Editing a nanobody against a cupin domain-containing protein

Our target is a cupin domain-containing protein, or possibly one domain of it: MQRGIIPINQFFELEYRYHDKDMNYKYFNRRFEIYLIGKKGAQKVYILHMDNCDIRPGKWAPHIHRASNVAKKLYFGVTTLNWNEIKENFLAAIIAEIGDTYKADAKKAVVNLLSPKL

Our starting binder is this nanobody, numbered sequentially like the target: EVQLVESGGGLVQAGGSLRLSCAASGFTFSRNTMYWYRQAPGKEREWVAAISANGYAVYADSVKGRFTISRDNSKNTVYLQMNSLKPEDTAVYYCNVNLRRGDYGYTNYWGQGTQVTVSS

Backbone model:
């Protein structure tokens, strides 16, 4: 498991969790989870995350869970494993949640996400 | 045992500069995002800057353009270069790391702090 934090600004950060490679995993070489975390001082609040951990047919594509309803999956409408496209869709979900004020900060942080080595 | 030790604080005139250091031990420094916080008397501790494991740095709006966070992974040390200091920057400055504990938790570790006093 590779884990780390990419700071956005005083209010937000990203936490990534990249699982070990599994060459028997039919749809991806590697499962990943990336969380948007709100900060109030040193306290952390989960907002949403993106993952590709559902391996069932028709469910495998990267998708979003929101803190307001973590059971609901919101798919990007794409089925690609292209890391840049996945990041672009994740960034759009972040901006929808945190607003345009911090768009540039969020974009810089997403650009700095390490590749899970797909 | 995680240890964070700040140094480099002191008394400085407005417009002056200081460089803070934080020596870290007891964890894998090169894999972890490092933080600077500050606390003025009677106020809550506030975030100042952060630097990711690979050197991506971010700043609070109140210090952008004046402060620079950096790290030296070979020395397990994070730095805060503070330029154009103002009386409002007067605070105890804390080094911080947030380490994973098991699958579901994190623990904050703090240094003892270093006092920065900016006189007009």
């Amino acid at each position: 498991m590779q884990r780390g934090i990419i700071p956005i600004n005083q209010f937000f950060e990203l936490e990534y969790r990249y699982h070990d490679k599994d060459m028997n995993y039919k749809y991806f070489n590697r499962r990943f989870e990336i969380y948007l975390i709100g900060k109030k001082g040193a306290q952390k609040v989960y907002i949403l995350h993106m993952d590709n951990c559902d391996i069932r047919p028709g469910k495998w594509a990267p998708h979003i869970h929101r803190a307001s309803n973590v059971a609901k999956k919101l798919y990007f409408g794409v089925t690609t494993l292209n890391w840049n496209e996945i990041k672009e869709n994740f960034l759009a979900a972040i901006i929808a949640e945190i607003g345009d004020t911090y768009k540039a900060d969020a974009k810089k942080a997403v650009v700095n996400l390490l590749s899970p080595k797909l | 045992e995680v240890q964070l030790v700040e140094s480099g604080g002191g008394l400085v005139q407005a417009g002056g500069s200081l460089r803070l250091s934080c020596a870290a031990s007891g964890f894998t420094f090169s894999r972890n995002t490092m933080y600077w916080y500050r606390q003025a008397p009677g106020k809550e501790r506030e975030w100042v800057a952060a630097i990711s494991a690979n050197g991506y740095a971010v700043y609070a709006d109140s210090v952008k353009g004046r402060f620079t966070i950096s790290r030296d992974n070979s020395k397990n040390t994070v730095y805060l270069q503070m330029n154009s200091l103002k009386p409002e920057d007067t605070a105890v400055y804390y080094c911080n790391v947030n380490l994973r504990r098991g699958d579901y938790g994190y623990t904050n570790y703090w240094g003892q702090g270093t006092q920065v006093t900016v006189s007009s």

The site spans target strands bearing R3, I5 through N9, E13, R17 and K44, loop residues such as Q10 and A42, and a helical patch of D105, K108, A109 and N112. The binder's CDR2 lies over P7, while CDR3 approaches the two arginines. Every structure and binding change here is a computer's prediction rather than a laboratory observation. Each round edits the binder that ranks best so far, the current lead.

We begin with Y106F, which is predicted to weaken binding. In the starting pose, this CDR3 tyrosine hydrogen-bonds to the target's E15. Phenylalanine keeps the ring without the hydroxyl, and the binder can no longer be placed reliably, so the hydroxyl probably helps hold this pose. We keep the starting design.

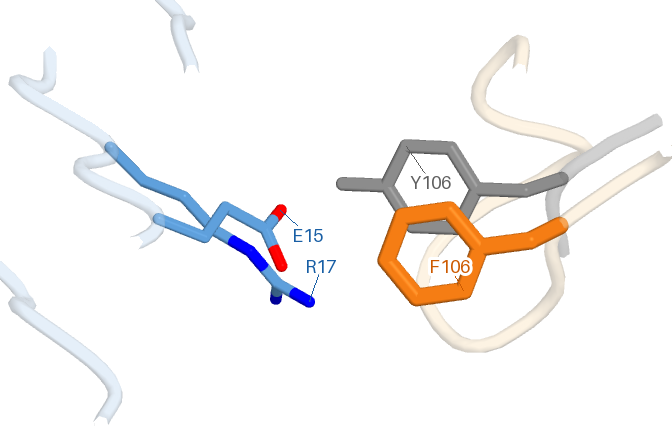
Y106F beside target E15 and R17, with the old side chain gray, the new one orange and target residues blue. These views use one predicted model apiece and draw its polar contacts as dashes; the text goes by what most predictions agree on, which may be fewer bonds.

Next comes Y56S+R100D, and predicted affinity falls. Y56, in CDR2, rests against target I6, P7, K108, A109 and N112, while R100, in CDR3, sits near the likewise positive R3 and R17. Aspartate should ease that repulsion, but serine gives up a broad ring. With no dependable pose, we cannot separate the effects.

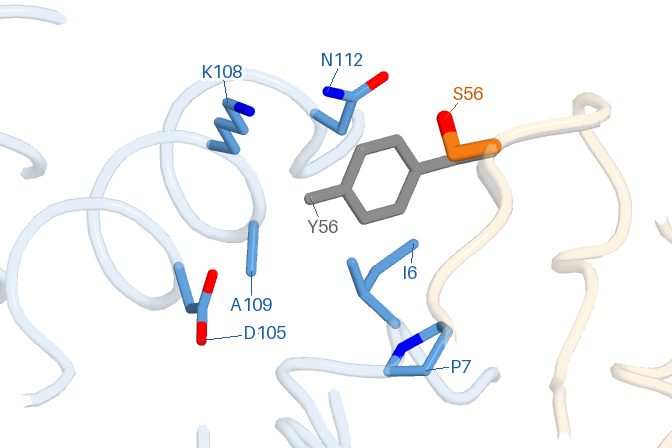
Y56S, laid onto the earlier pose, with target I6, P7, K108, A109 and N112.

The binder carrying Y56H+R100E outperforms the current lead in predicted binding. H56 keeps a ring against target P7, K108 and N112 and adds a hydrogen bond to the P7 backbone. E100 lies against R3 and forms a salt bridge with R17, replacing repulsion with attraction. The binder's N98 also gains a hydrogen bond to R3. Either edit could be responsible, and both go forward in the new lead.

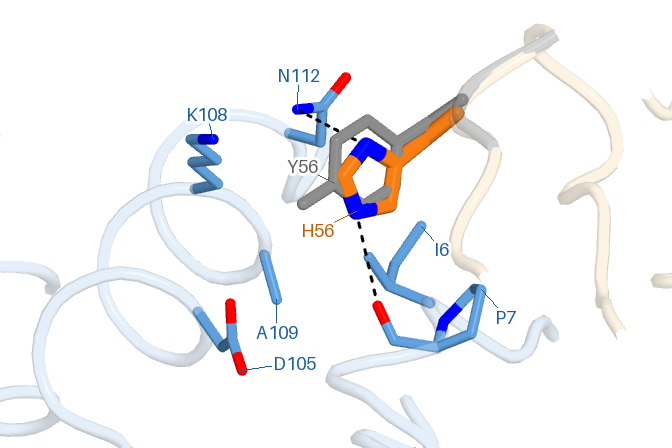
Y56H with target I6, P7, K108, A109 and N112.

With N54R+V58L, the modelled grip loosens sharply. Both sit in CDR2, where N54 grazes target N112 and L114, and V58 fits against P7, I8 and N9. No clear pose emerges. Crowding by either larger side chain is plausible, and we discard the pair.

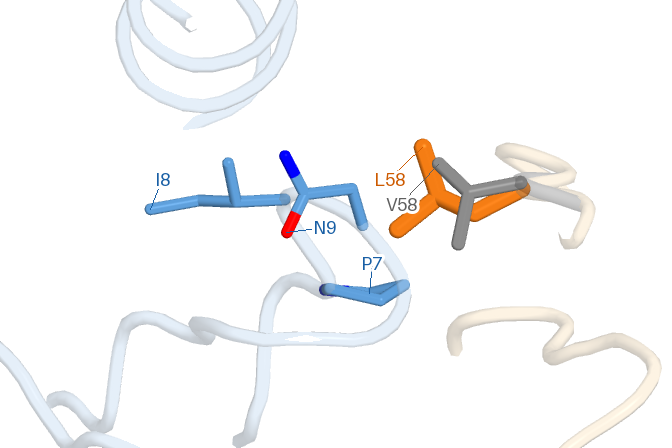
V58L, laid onto the earlier pose, with target P7, I8 and N9.

The computed call for Y104T+Y106L is essentially no change. In CDR3, Y104 leans on target R17 and hydrogen-bonds to E33, whereas threonine finds no lasting partner. Y106 by now only skims R3, and leucine settles against that arginine. Gains may offset losses, or neither tyrosine may be essential in this pose. The lead stays.

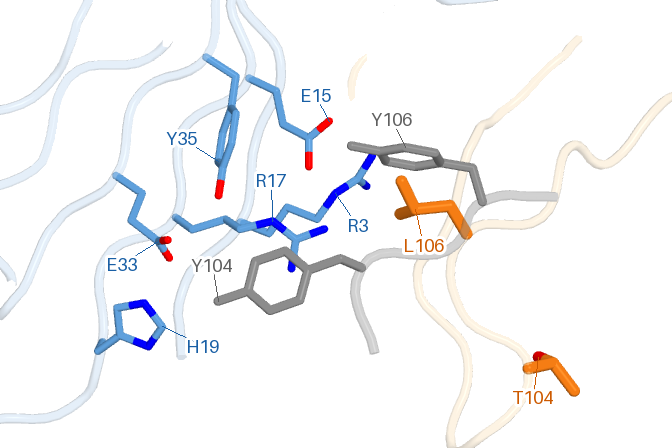
Y104T+Y106L with the target's R3, E15, R17, H19, E33 and Y35.

N54H+L99Y sends predicted binding far below the current lead. N54 is at the fringe near target N112 and L114, and CDR3's L99 only brushes R3. The variant has no trustworthy pose. Rings may not fit here, though such light contacts explain little.

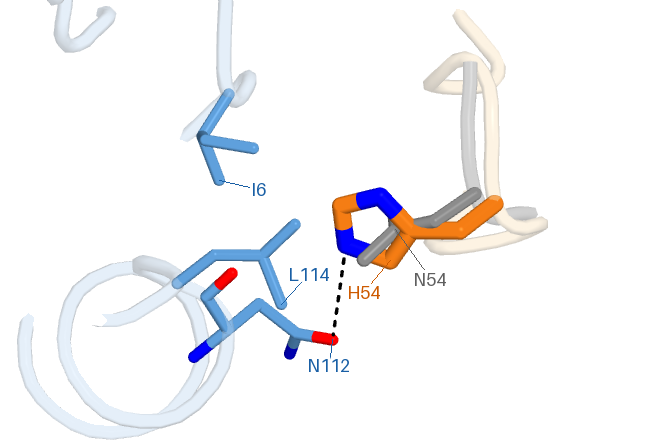
N54H with target I6, N112 and L114.

R31E is predicted to weaken binding greatly. This CDR1 arginine hardly reaches the target's R3, and a negative charge might seem a better neighbour. Yet the binder's placement becomes uncertain, and the contacts do not tell us why. R31 stays.

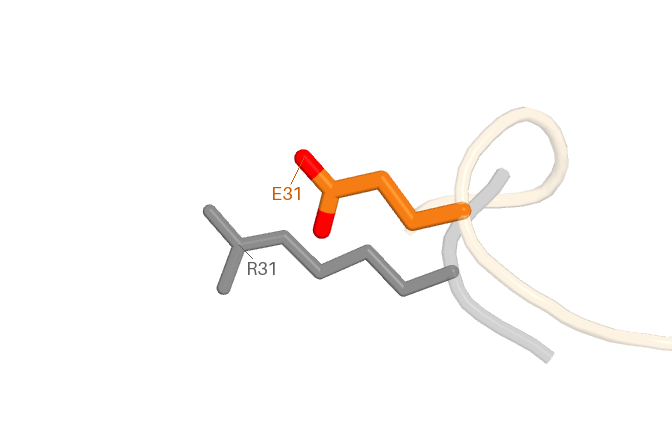
R31E, with no target residue close enough to be drawn.

For H56M+V58I, expected affinity drops steeply, with no reliable pose to inspect. Methionine lacks the ring nitrogens that let H56 hydrogen-bond to the target's P7 backbone, and isoleucine adds bulk where V58 meets P7, I8 and N9. Either could hurt, and neither is kept.

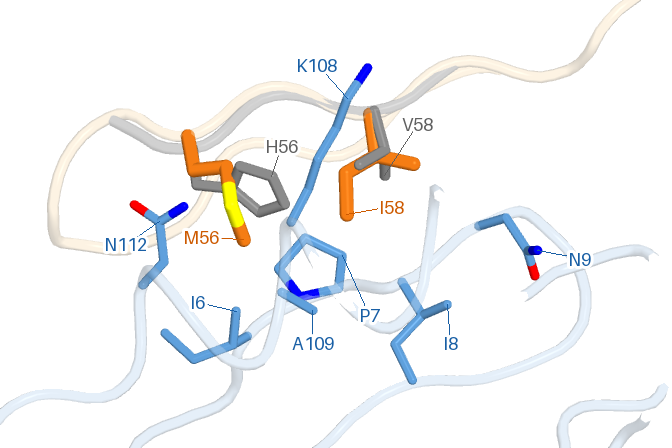
H56M+V58I, laid onto the earlier pose, with target I6 through N9, K108, A109 and N112.

Now take V58A, which is predicted to bind better than the current lead. Alanine gives up valine's contact with target N9 but keeps P7 and I8. Meanwhile, the binder's H56 gains contact with I6, and framework K64 forms a salt bridge with target D105. A smaller side chain may let this face settle closer, which would fit the setbacks in the pairs containing leucine and isoleucine. This becomes the lead.

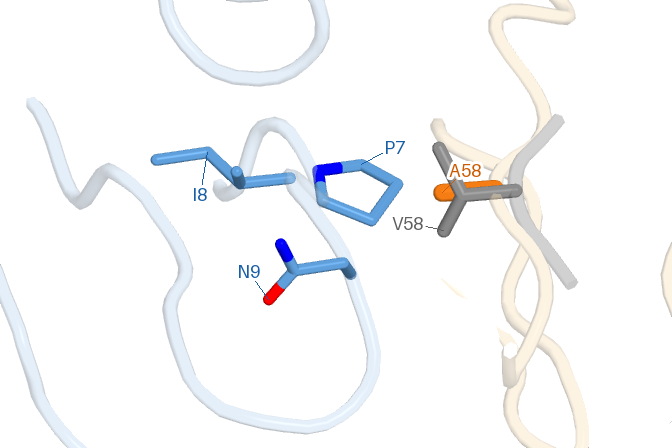
V58A with target P7, I8 and N9.

The computed grip of Y59F+N108P loosens. At CDR2 position 59, either ring just grazes target N9 and Q10. In CDR3, N108 brushes A42, while proline makes no persistent contact. Despite a new salt bridge from E100 to target R3, the binder's N98 loses its hydrogen bonds to R3 and framework Y37 leaves A42. Proline may distort the loop, but this pair cannot establish that.

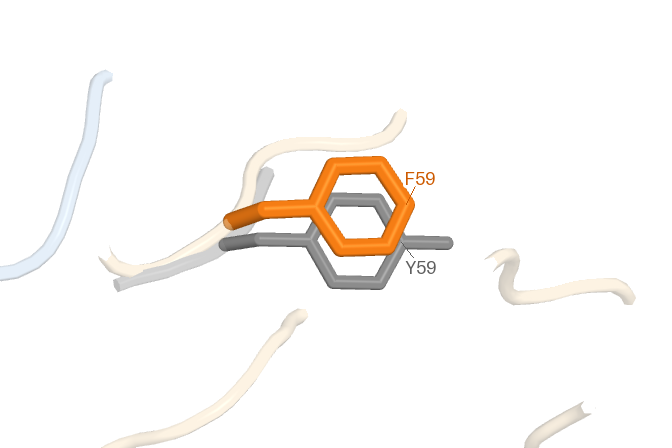
Y59F, with no target residue close enough to be drawn.

The predicted call for S52I is a large loss. This CDR2 serine sits just off target I5, I6 and P7. A hydrophobic replacement might seem suited to those neighbours, but no convincing pose results. The gap is probably too tight for a bulky, branched side chain.

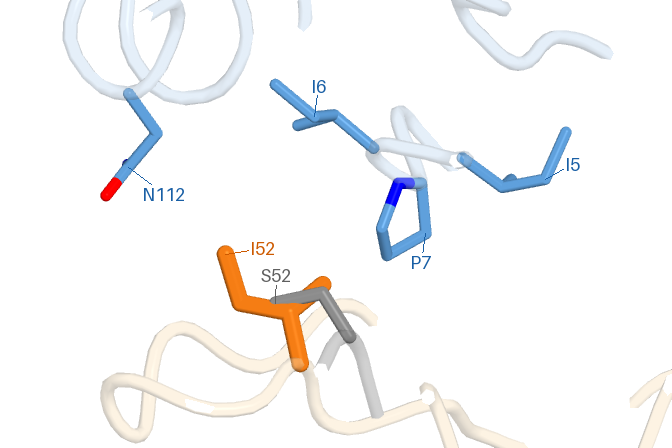
S52I with target I5, I6, P7 and N112.

Y35F+Y59W takes modelled binding far below the current lead and leaves the pose unresolved. Phenylalanine removes the hydroxyl through which CDR1's Y35 hydrogen-bonds to target E13, while tryptophan enlarges a residue at the margin near N9 and Q10. The hydroxyl is a natural suspect, though it is not tested alone.

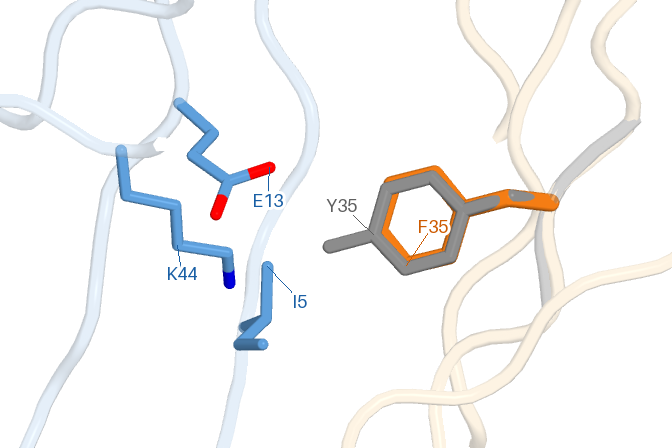
Y35F, laid onto the earlier pose, with target I5, E13 and K44.

N98W greatly weakens predicted binding. In CDR3, N98 hydrogen-bonds to target R3, including through the backbone, and rests against K44. Tryptophan retains only the K44 contact, and the binder's E100 switches its salt bridge from R17 to R3. A compact polar residue appears to suit this charged corner better than a large ring.

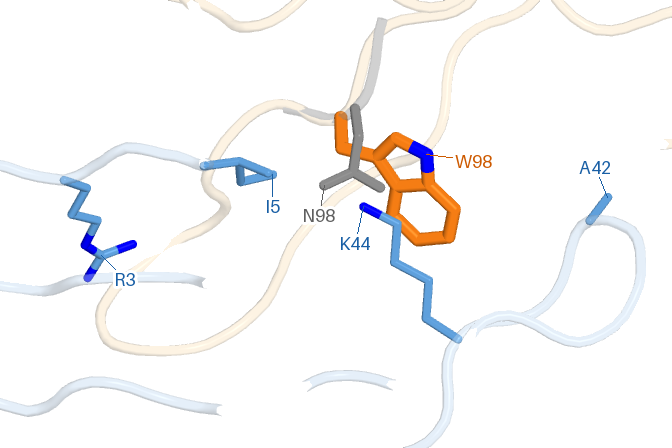
N98W with target R3, I5, A42 and K44.

H56S lowers expected affinity. Serine still touches and hydrogen-bonds to target N112, but loses histidine's contacts with I6, P7 and K108, along with the bond to the P7 backbone. It seems too short to bridge strand and helix, so histidine stays.

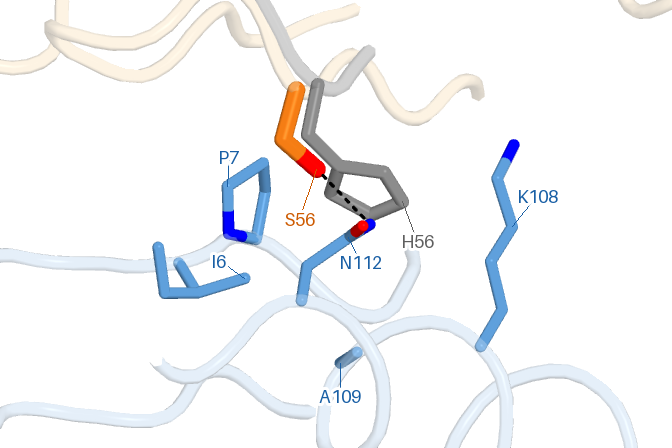
H56S with target I6, P7, K108, A109 and N112.

The binder carrying S52G underperforms the current lead in the prediction. Glycine stays faintly in touch with target I5 and P7 but not I6, and the binder's Y37 loses contact with A42. Serine may steady CDR2 where glycine is too flexible and isoleucine too big.

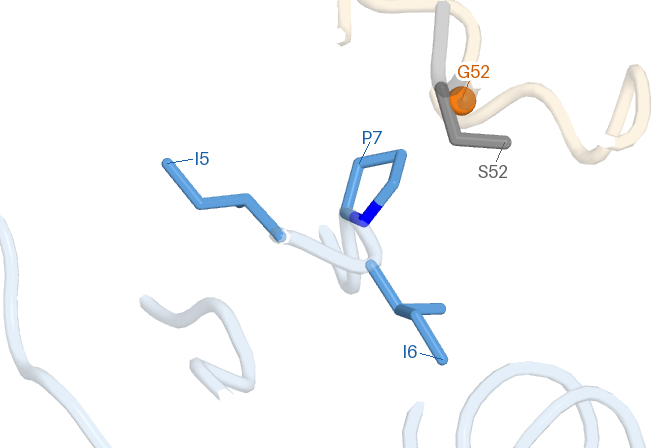
S52G with target I5, I6 and P7.

With Y35R+Y106A, the predicted grip loosens drastically. Arginine replaces the tyrosine bonded to target E13 and brings positive charge near K44, while alanine removes the ring that Y106 now rests against K44. Without a credible pose we cannot divide the blame, and the lead is unchanged.

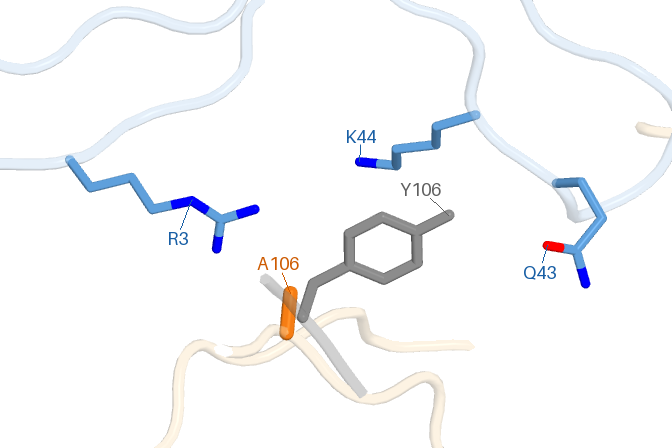
Y106A, laid onto the earlier pose, with target R3, Q43 and K44.

The best design overall therefore carries Y56H+V58A+R100E. It is predicted to bind far better than the start, with moderate confidence in its modelled interface.

Here is its sequence: EVQLVESGGGLVQAGGSLRLSCAASGFTFSRNTMYWYRQAPGKEREWVAAISANGHAAYADSVKGRFTISRDNSKNTVYLQMNSLKPEDTAVYYCNVNLERGDYGYTNYWGQGTQVTVSS

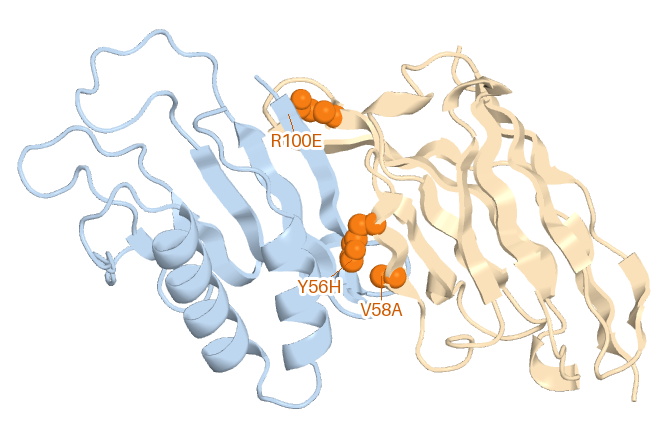
The whole final complex, with the target pale blue, the binder pale orange and side chains that differ from the start as orange spheres.

So what does this target want? Around its I6, P7 and neighbouring helix, the predictions favor a ring that can hydrogen-bond at binder position 56, a small alanine at 58 and serine at 52. Near its R3, R17 and K44, they favor compact, polar N98 and acidic E100, though that glutamate's benefit is seen only together with H56.

The modelled interface also rests on hydrogen bonds from binder T33 to the target's I5 backbone and from Y35 to E13, and on Y106 lying against K44. The framework contributes too, with W47 against target N9, Q10 and K39, Y37 and W110 against A42, D61 bonded to Q10, and K64 paired with D105.

The predictions argue against bulk at 52 or 98, glycine at 52, serine at 56 and glutamate at 31. Less certainly, because the evidence comes from paired edits, they discourage enlarging 54 or 58 and replacing Y35. Overall they favor a close fit with well-placed polar partners, and a residue that hardly touches the target is not necessarily free to change.